The binder covers a largely nonpolar patch on the hydrogenase maturation factor HypA. One face of a target helix, bearing phenylalanine, methionine, valine and leucine, forms its center. The target's N-terminal residues and a proline-containing loop extend the surface, and acidic side chains lie around its edges.

The target sequence is: MHEASIAATILERLGEHPDLAGRAIRVVRLRVGRLSTVVPANLEFMFGVLAEGTPLAGARLEIEEVPARAVCDACGTPFAVDDPVFLCPACGSGSVRLESGRELTIDSVETDERGTDERQEADGAHQGAGKGPGRE

The 77-residue starting minibinder is: QKELKISMKFEAKKKEYPYNVYLELIFKLNLNGKYYEFHFRGLYEKGEDYEKAFAEYVAEELKFIKLFILREAKKQQ

Folding the sequences together gives this model.
């Protein structure tokens, strides 16, 4: 399932993550492979629609597109995949192995310490959640 | 109260490759003067029922675009 399903999964995963509880999420960084067929602008739109009314409302997606690269099984030639044409440019074989270009991962999340004092000061996770801005 | 003004346009594209089929649908939406453009893209193997798979994907995405349109309509009150 594409952008809407992906956005829903992101919201579910981040909403359930104990290290992020009580924090204002500002930026969600994603790595998206160019062959995933995910459209970054669509994903940003669907995320905005689905985040409305949740703690992630207003959070921004930052999407890194990952280039598609392959290696030919027949002749071993590595090559860039610019179109979804899975043919070796050196020998014409259709037997190729994709090395990158189908990624779909949350790379990092930026938060702030805002949630401040909604009297949830007993936040045992601290602002130091592993992927927070100050941890990298 | 303001009227809800909508115009919509669809453009379809298909590319066939030796082992794959690429399908794209472009949905252009003008909603109260704001322009939105959604690209639905699918890459399938020639042996699968890719027209059905793509249609199901697009139908699912359109439900969320419809939700957005309805929310925007309520803001016009």
């Amino acid at each position: 399932m594409h952008e809407a399903s992906i956005a829903a999964t992101i919201l579910e995963r981040l909403g359930e993550h104990p290290d992020l509880a009580g924090r204002a999420i500002r930026v969600v960084r994603l790595r998206v492979g160019r062959l995933s067929t995910v459209v970054p602008a669509n994903l940003e739109f669907m995320f905005g629609v689905l985040a409305e009314g949740t703690p992630l409302a207003g959070a921004r997606l930052e999407i890194e597109e990952v280039p598609a690269r392959a290696v030919c099984d027949a002749c071993g030639t590595p090559f860039a995949v610019d179109d979804p044409v899975f043919l070796c440019p050196a020998c014409g074989s259709g037997s190729v192995r994709l090395e990158s270009g189908r990624e779909l991962t949350i790379d990092s999340v930026e938060t702030d310490e805002r949630g401040t004092d909604e009297r949830q000061e007993a936040d045992g996770a601290h602002q130091g959640a592993g992927k927070g801005p100050g941890r990298e | 109260q303001k009227e809800l003004k909508i115009s919509m346009k669809f453009e379809a594209k298909k590319k066939e490759y030796p082992y794959n089929v690429y399908l794209e649908l472009i949905f252009k939406l003008n909603l109260n003067g704001k322009y939105y453009e959604f690209h639905f893209r699918g890459l399938y193997e020639k042996g699968e029922d890719y027209e059905k798979a793509f249609a199901e994907y697009v139908a699912e995405e359109l439900k969320f675009i419809k939700l957005f349109i309805l929310r925007e309509a309520k803001k016009q009150q």

The binder lays its helix and third strand against this patch, while a loop reaches the target's P84 and V85. All structures and outcomes here are computed, with each effect deduced from how a predictive model rates the interface. Every candidate is made from, and compared with, the parent sequence, meaning the best design so far. Replaced residues always belong to the binder, and the partners they touch to the target.

The first candidate combines F38->S, H39->S and R71->T. F38 packs on the target's F45, H39 makes a backbone hydrogen bond to N42, and R71 forms a salt bridge with E52 and a hydrogen bond to the backbone of V49. The candidate ranks worse and cannot be placed reliably on the target. Small polar side chains probably supply neither the ring's packing nor the arginine's reach.

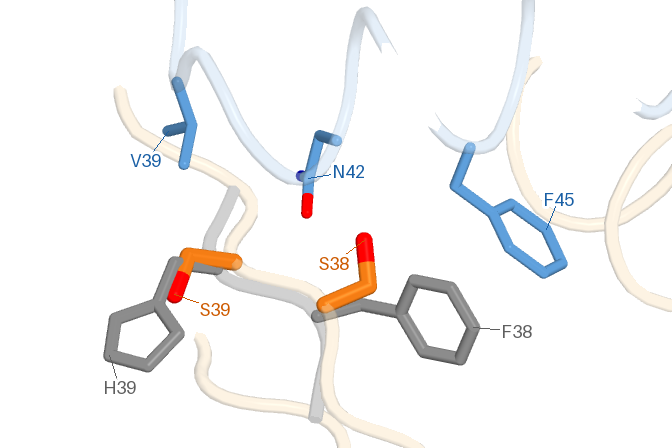
H39->S and F38->S, overlaid on the parent's pose near target V39, N42 and F45, with old side chains gray, new ones orange and target residues blue. Dashes in these pictures mark polar contacts in a single prediction; the text follows the consensus of the predictions, so the two can differ.

Next come I65->L and R71->H, both in the helix. I65 rests on the target's F45, and R71 links to V49 and E52. The result is a large predicted loss, with no dependable binding arrangement. Histidine is shorter than arginine and mostly uncharged, so it may forfeit the salt bridge, although leucine's different branching could also matter.

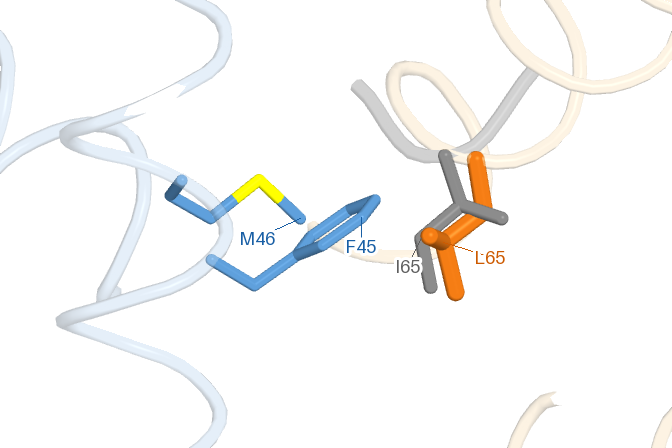
I65->L beside target F45 and M46.

H39->K, F64->L and I65->Y alter the strand's backbone link to the target's N42, a ring lying on A4, M46 and L50, and a contact with F45. This set is predicted to be deleterious, and its position on the target is uncertain. Tyrosine may be too bulky at 65, but the three effects cannot be separated.

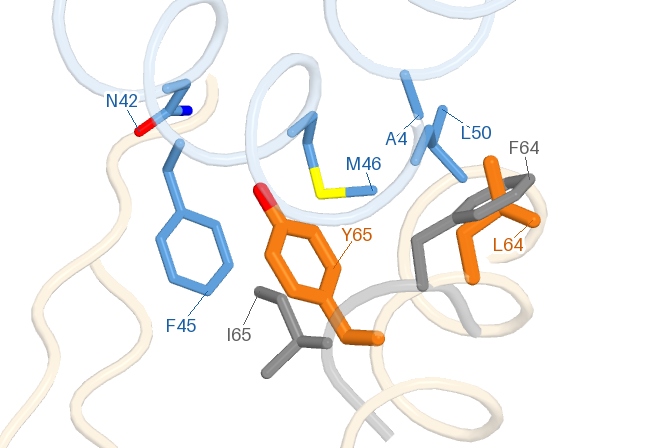
F64->L and I65->Y with target A4, N42, F45, M46 and L50.

Another candidate carries Y36->R, E61->F and F64->K. Y36 has no steady partner, and F64 sits on the nonpolar patch. E61 packs on the target's E3 and M46 and hydrogen-bonds to the backbone of A4, despite sharing the negative charge of E3. The combination is predicted to be neutral, so the parent sequence stays. F61 now packs on N42, F45 and M46, K64 touches only M46, and R36 grazes F45. New aromatic packing and relief of charge repulsion may offset the lost interactions.

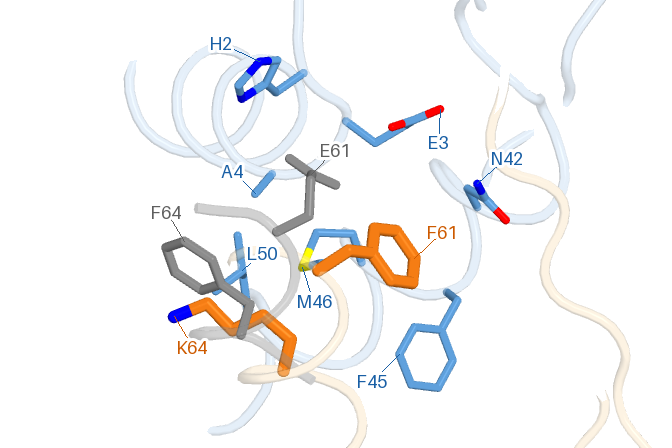
E61->F and F64->K among target E3, A4, N42, F45, M46 and L50.

R41->M changes a strand residue that lies against the target's V39, and E61->W accompanies it at the site beside E3, A4 and M46. The pair is predicted to bind more weakly, and no convincing complex emerges. Methionine should suit a valine neighbor, so suspicion falls on the large tryptophan, though it is not tested alone.

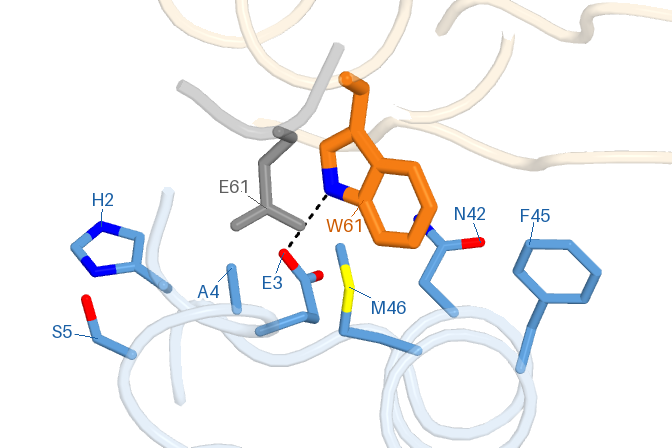
E61->W near target E3, A4, F45 and M46.

Y57->E and E60->A face the target's N-terminus, where Y57 packs on H2 and hydrogen-bonds to E3, while E60 only brushes M1. This candidate ranks worse, and its docking is unresolved. A glutamate at 57 gives up the ring and brings negative charge toward E3, either of which could be costly.

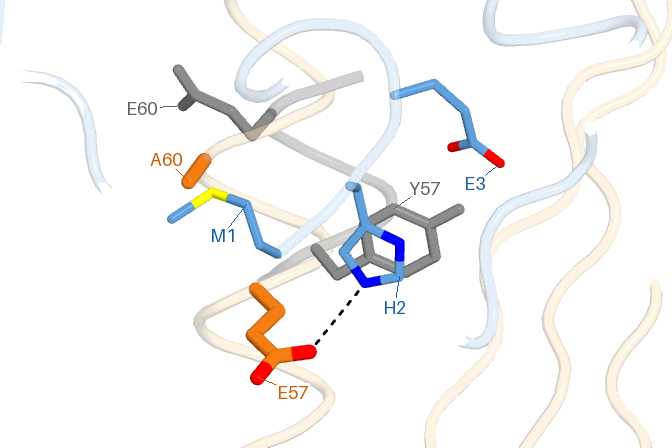
Y57->E and E60->A beside target M1, H2 and E3.

The single replacement K28->D reverses a charge on the second strand, at a position with no steady target contact. It is predicted to be beneficial and enters the parent sequence. D28 has no steady partner either, but the binder's L67 now packs on the target's V49. The effect may be indirect, since the contacts at 28 do not explain it.

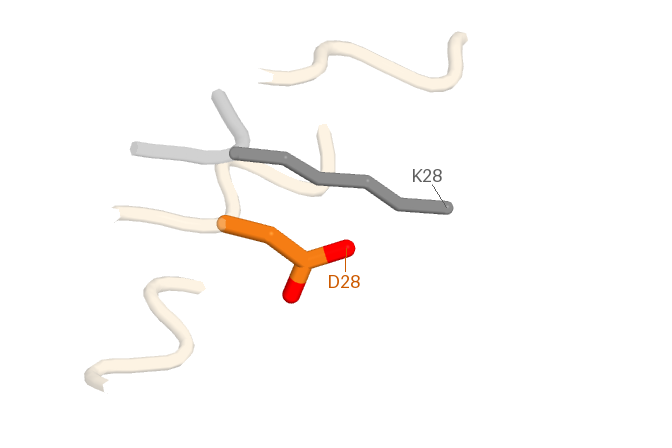
K28->D, with no target residue near enough to be drawn.

N20->I and E61->N follow. N20 lightly touches the target's P84, and E61 now packs on H2 as well as E3 and M46, still bonded to the backbone of A4. A predicted loss results, leaving no trustworthy pose. Asparagine removes the repulsion from E3 but may be too short to keep the glutamate's contacts.

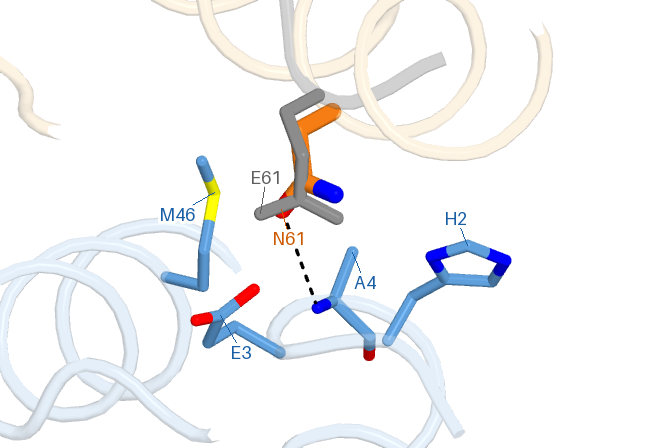
E61->N with target H2, E3, A4 and M46.

R41->F, L43->F and Y57->D change the residues that meet the target's V39, P84, and H2 and E3, respectively. Binding is predicted to be weaker. Both phenylalanines keep their predecessors' partners, whereas D57 packs on and hydrogen-bonds to H2 but loses the bond to E3. That loss, with an acid now near E3, is a plausible cause, although the added bulk on the strand may contribute.

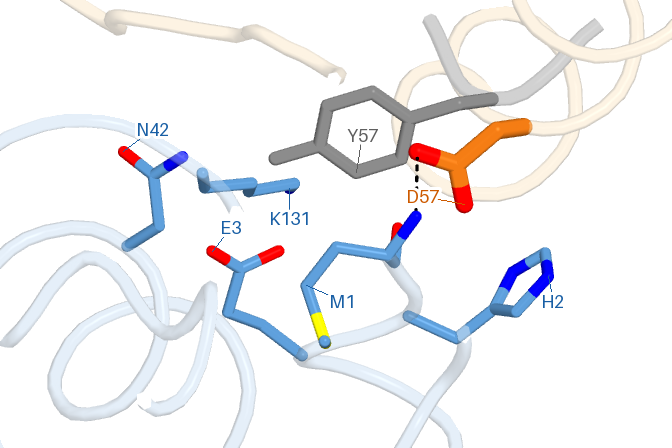
Y57->D near target M1, H2 and E3.

Y17->F is paired with H39->N. The loop residue Y17 packs on the target's D83, P84 and V85 and hydrogen-bonds to D83, while H39 touches V39 besides making its backbone bond to N42. The pair ranks worse. F17 keeps the packing but has no hydroxyl for D83, and N39 keeps the backbone bond but loses V39. Each gives up something, so neither can be singled out.

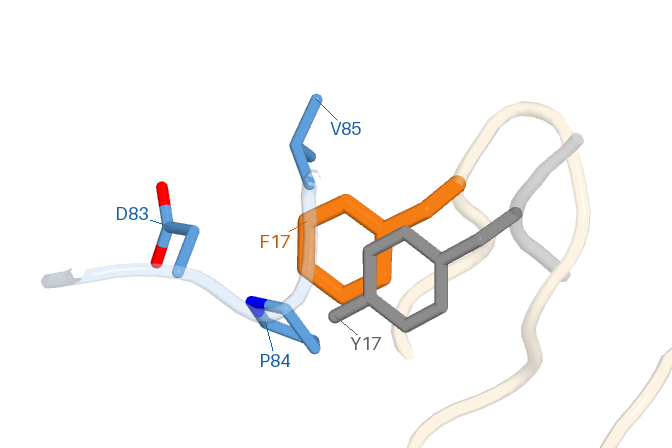
Y17->F against target D83, P84 and V85.

Toward the end of the helix lie F68->Q and K75->R. F68 packs on the target's F45 and V49, whereas K75 scarcely reaches E52. These replacements are predicted to be deleterious, and the binder has no well-defined placement. The exchange at 75 conserves charge, so the likelier cause is a polar amide displacing a ring from a nonpolar surface.

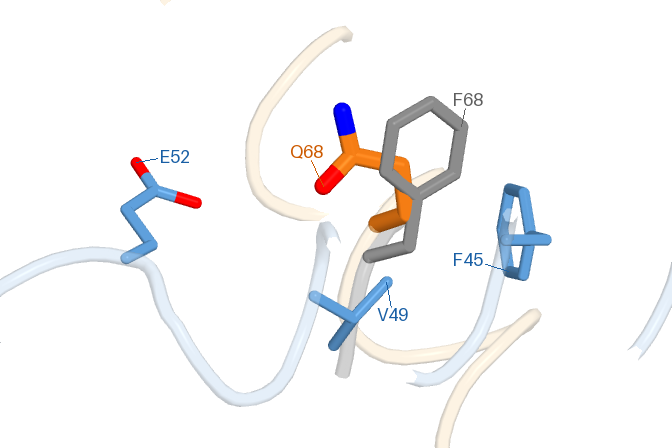
F68->Q with target F45, V49 and E52.

Y17->E, F40->H and E61->S affect the ring on the target's D83–V85 loop, a slight contact with N42, and the glutamate beside the N-terminus. The candidate is predicted to bind far more weakly, without a reliable pose. E17 would set an acid beside D83 and serine would fill little of the space at 61, so two separate anchors may weaken at once.

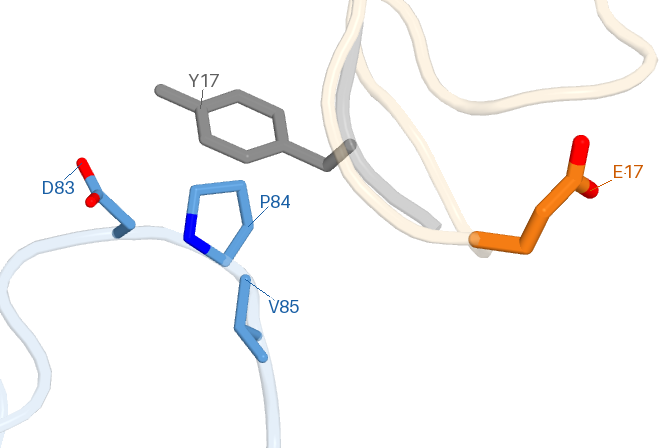
Y17->E, overlaid on the parent's pose, beside target D83, P84 and V85.

E61->N then appears alone, altering the contacts with the target's H2, E3, A4 and M46. It ranks worse, again with uncertain placement. This replacement is therefore enough to account for the earlier loss alongside N20->I. What the glutamate contributes in reach and hydrogen bonding apparently outweighs its proximity to a like charge.

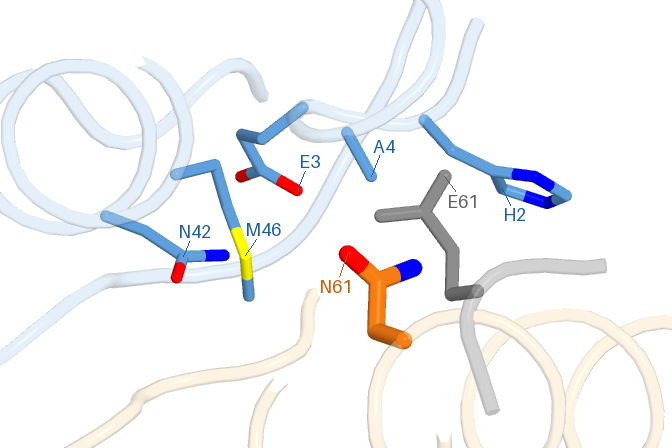
E61->N among target H2, E3, A4, N42 and M46.

E61->Y and R71->F put rings in place of two charged helix residues, one bonded to the target's A4 and the other to V49 and E52. The predicted loss is large, and no credible arrangement is found. Phenylalanine can form neither of the arginine's polar bonds. Since one candidate tolerated a ring at 61, position 71 is the stronger suspect, though tyrosine may add to the cost.

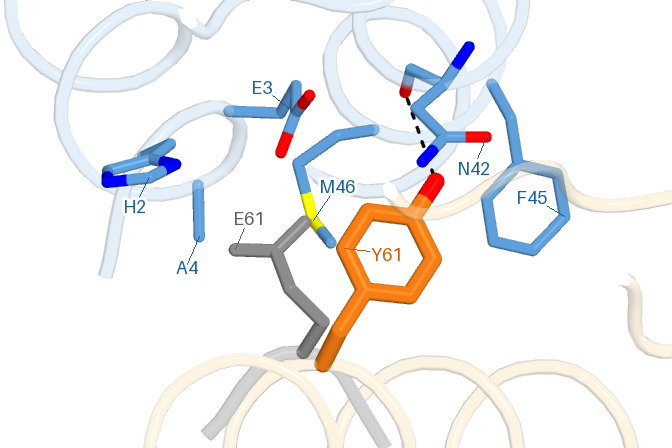
E61->Y near target E3, A4, N42, F45 and M46.

A further candidate has H39->R, Y57->R and R71->N, at positions contacting the target's V39 and N42, H2 and E3, and V49 and E52. It ranks worse and has no settled pose. Arginine at 57 could pair with E3, but any benefit seems insufficient when the tyrosine ring and the charge at 71 both disappear.

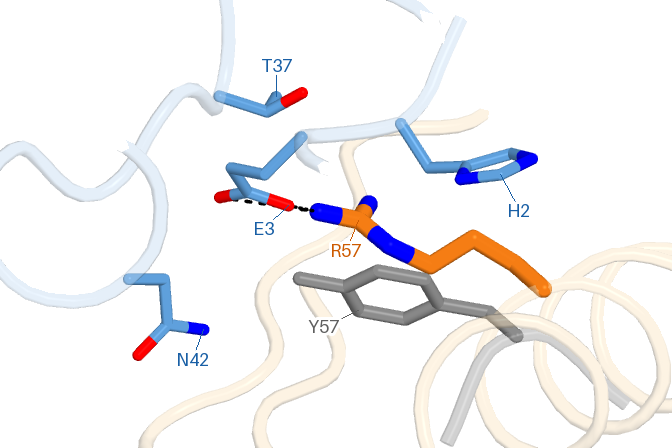
Y57->R with target H2, E3, T37 and N42.

E61->R, on its own, reverses the charge next to the target's E3, at the residue bonded to the backbone of A4. It is predicted to be strongly deleterious, and the binding geometry becomes unclear. Charge pairing alone would favor it, but arginine is larger and cannot accept a hydrogen bond from a backbone amide. Local fit probably matters more here.

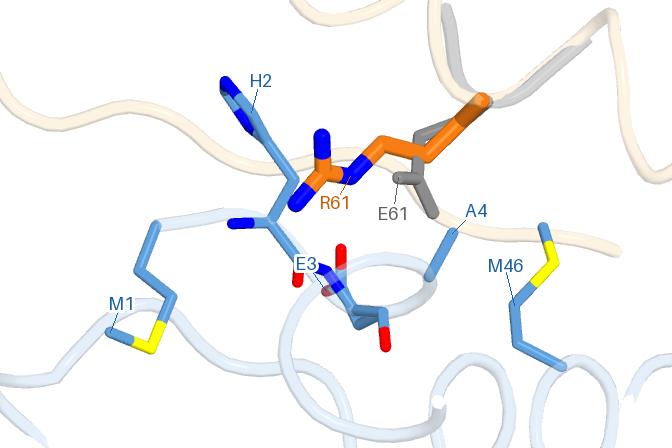
E61->R, overlaid on the parent's pose, near target M1, H2, E3, A4 and M46.

Y17->F returns, now with F64->V. Y17 lies on the target's D83–V85 loop, bonded to D83, and F64 covers A4, M46 and L50. The pair is predicted to bind far more tightly and becomes the parent sequence. F17 retains the loop packing without the hydrogen bond, while V64 keeps M46 and L50 and trades A4 for V49. A compact side chain may seat the two helices together better. The earlier loss involving Y17->F points toward valine as the source, but neither replacement is isolated.

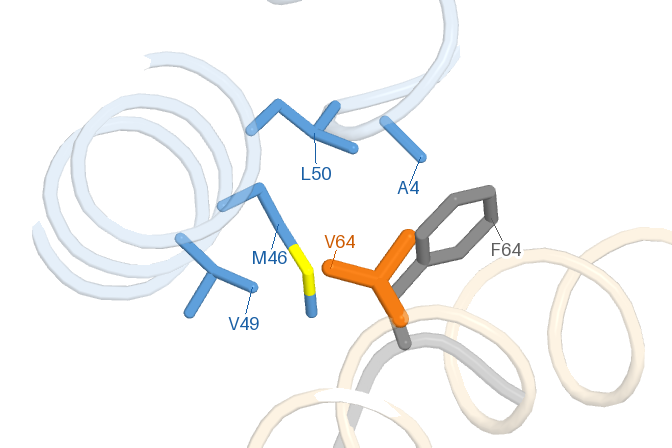
F64->V with target A4, M46, V49 and L50.

E11->K, Y22->R and R41->I all fall on strands. E11 and Y22 have no steady target contacts, and R41 packs on the target's V39. Together they give a predicted gain, and all three are carried forward. I41 still packs on V39, while K11 and R22 acquire no steady partners. Isoleucine suits both a strand and a nonpolar neighbor, though the two distant replacements could also help indirectly.

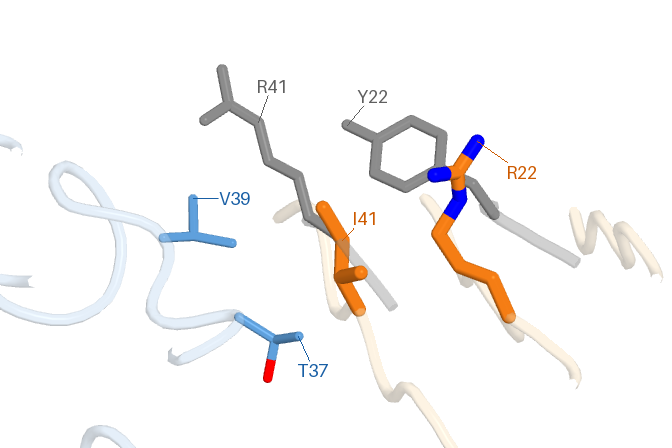
R41->I and Y22->R, with target T37 and V39.

N20->M, Y57->R and V64->Y change residues that touch the target's P84, its H2 and E3, and its M46, V49 and L50. This candidate ranks far worse. M20 keeps P84, R57 bonds to H2 and forms a salt bridge with E3, and the binder's I41 gains T37. Y64, however, reverts to the phenylalanine's pattern, touching A4 instead of V49. Renewed bulk at 64 or the missing ring at 57 may outweigh the new interactions.

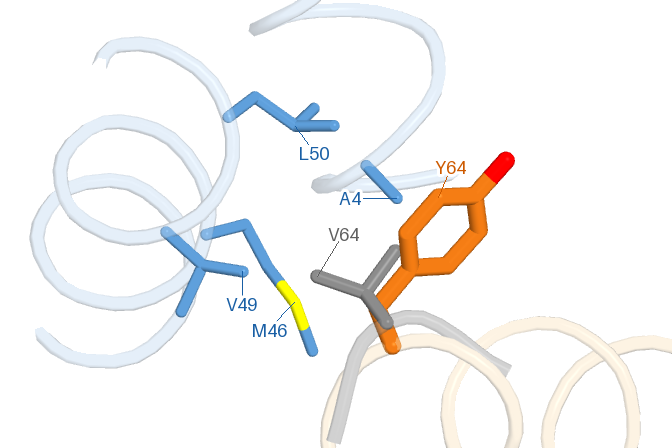
V64->Y with target A4, M46, V49 and L50.

The best design overall carries E11->K, Y17->F, Y22->R, K28->D, R41->I and F64->V. It ranks far better than the start, and its interface is predicted with confidence.

Its sequence is: QKELKISMKFKAKKKEFPYNVRLELIFDLNLNGKYYEFHFIGLYEKGEDYEKAFAEYVAEELKVIKLFILREAKKQQ

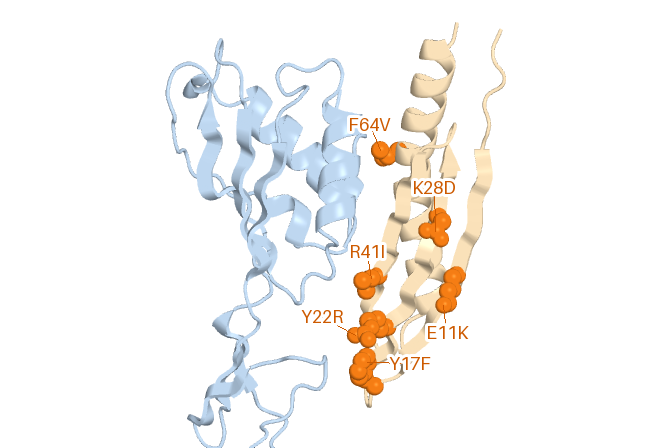
The final complex, with the target pale blue, the binder pale orange and side chains that differ from the start as orange spheres.

For this target, the predictions favor a nonpolar center built from side chains of well-matched size. The binder's Y36, F38 and F68 surround the target's F45, while V64, I65 and L67 help cover M46, V49 and L50. Compact valine appears preferable to a ring at 64. On the flank, the predictions favor an aromatic residue at 17, supported by N20 and L43, against the target's P84 loop, and isoleucine at 41 against V39. The binder's H39 holds a backbone hydrogen bond to N42.

At the edges, the favored binder residues are tyrosine at 57 for the target's H2 and E3, glutamate at 61 for the backbone of E3 and A4, and arginine at 71 for V49 and E52. Every candidate that replaces Y57 or R71 ranks worse, though always with other replacements present. The predictions argue against acids at 17 or 57, polar residues at 38 or 68, and asparagine or arginine at 61, where even an apparent charge conflict is better left in place than resolved in those ways.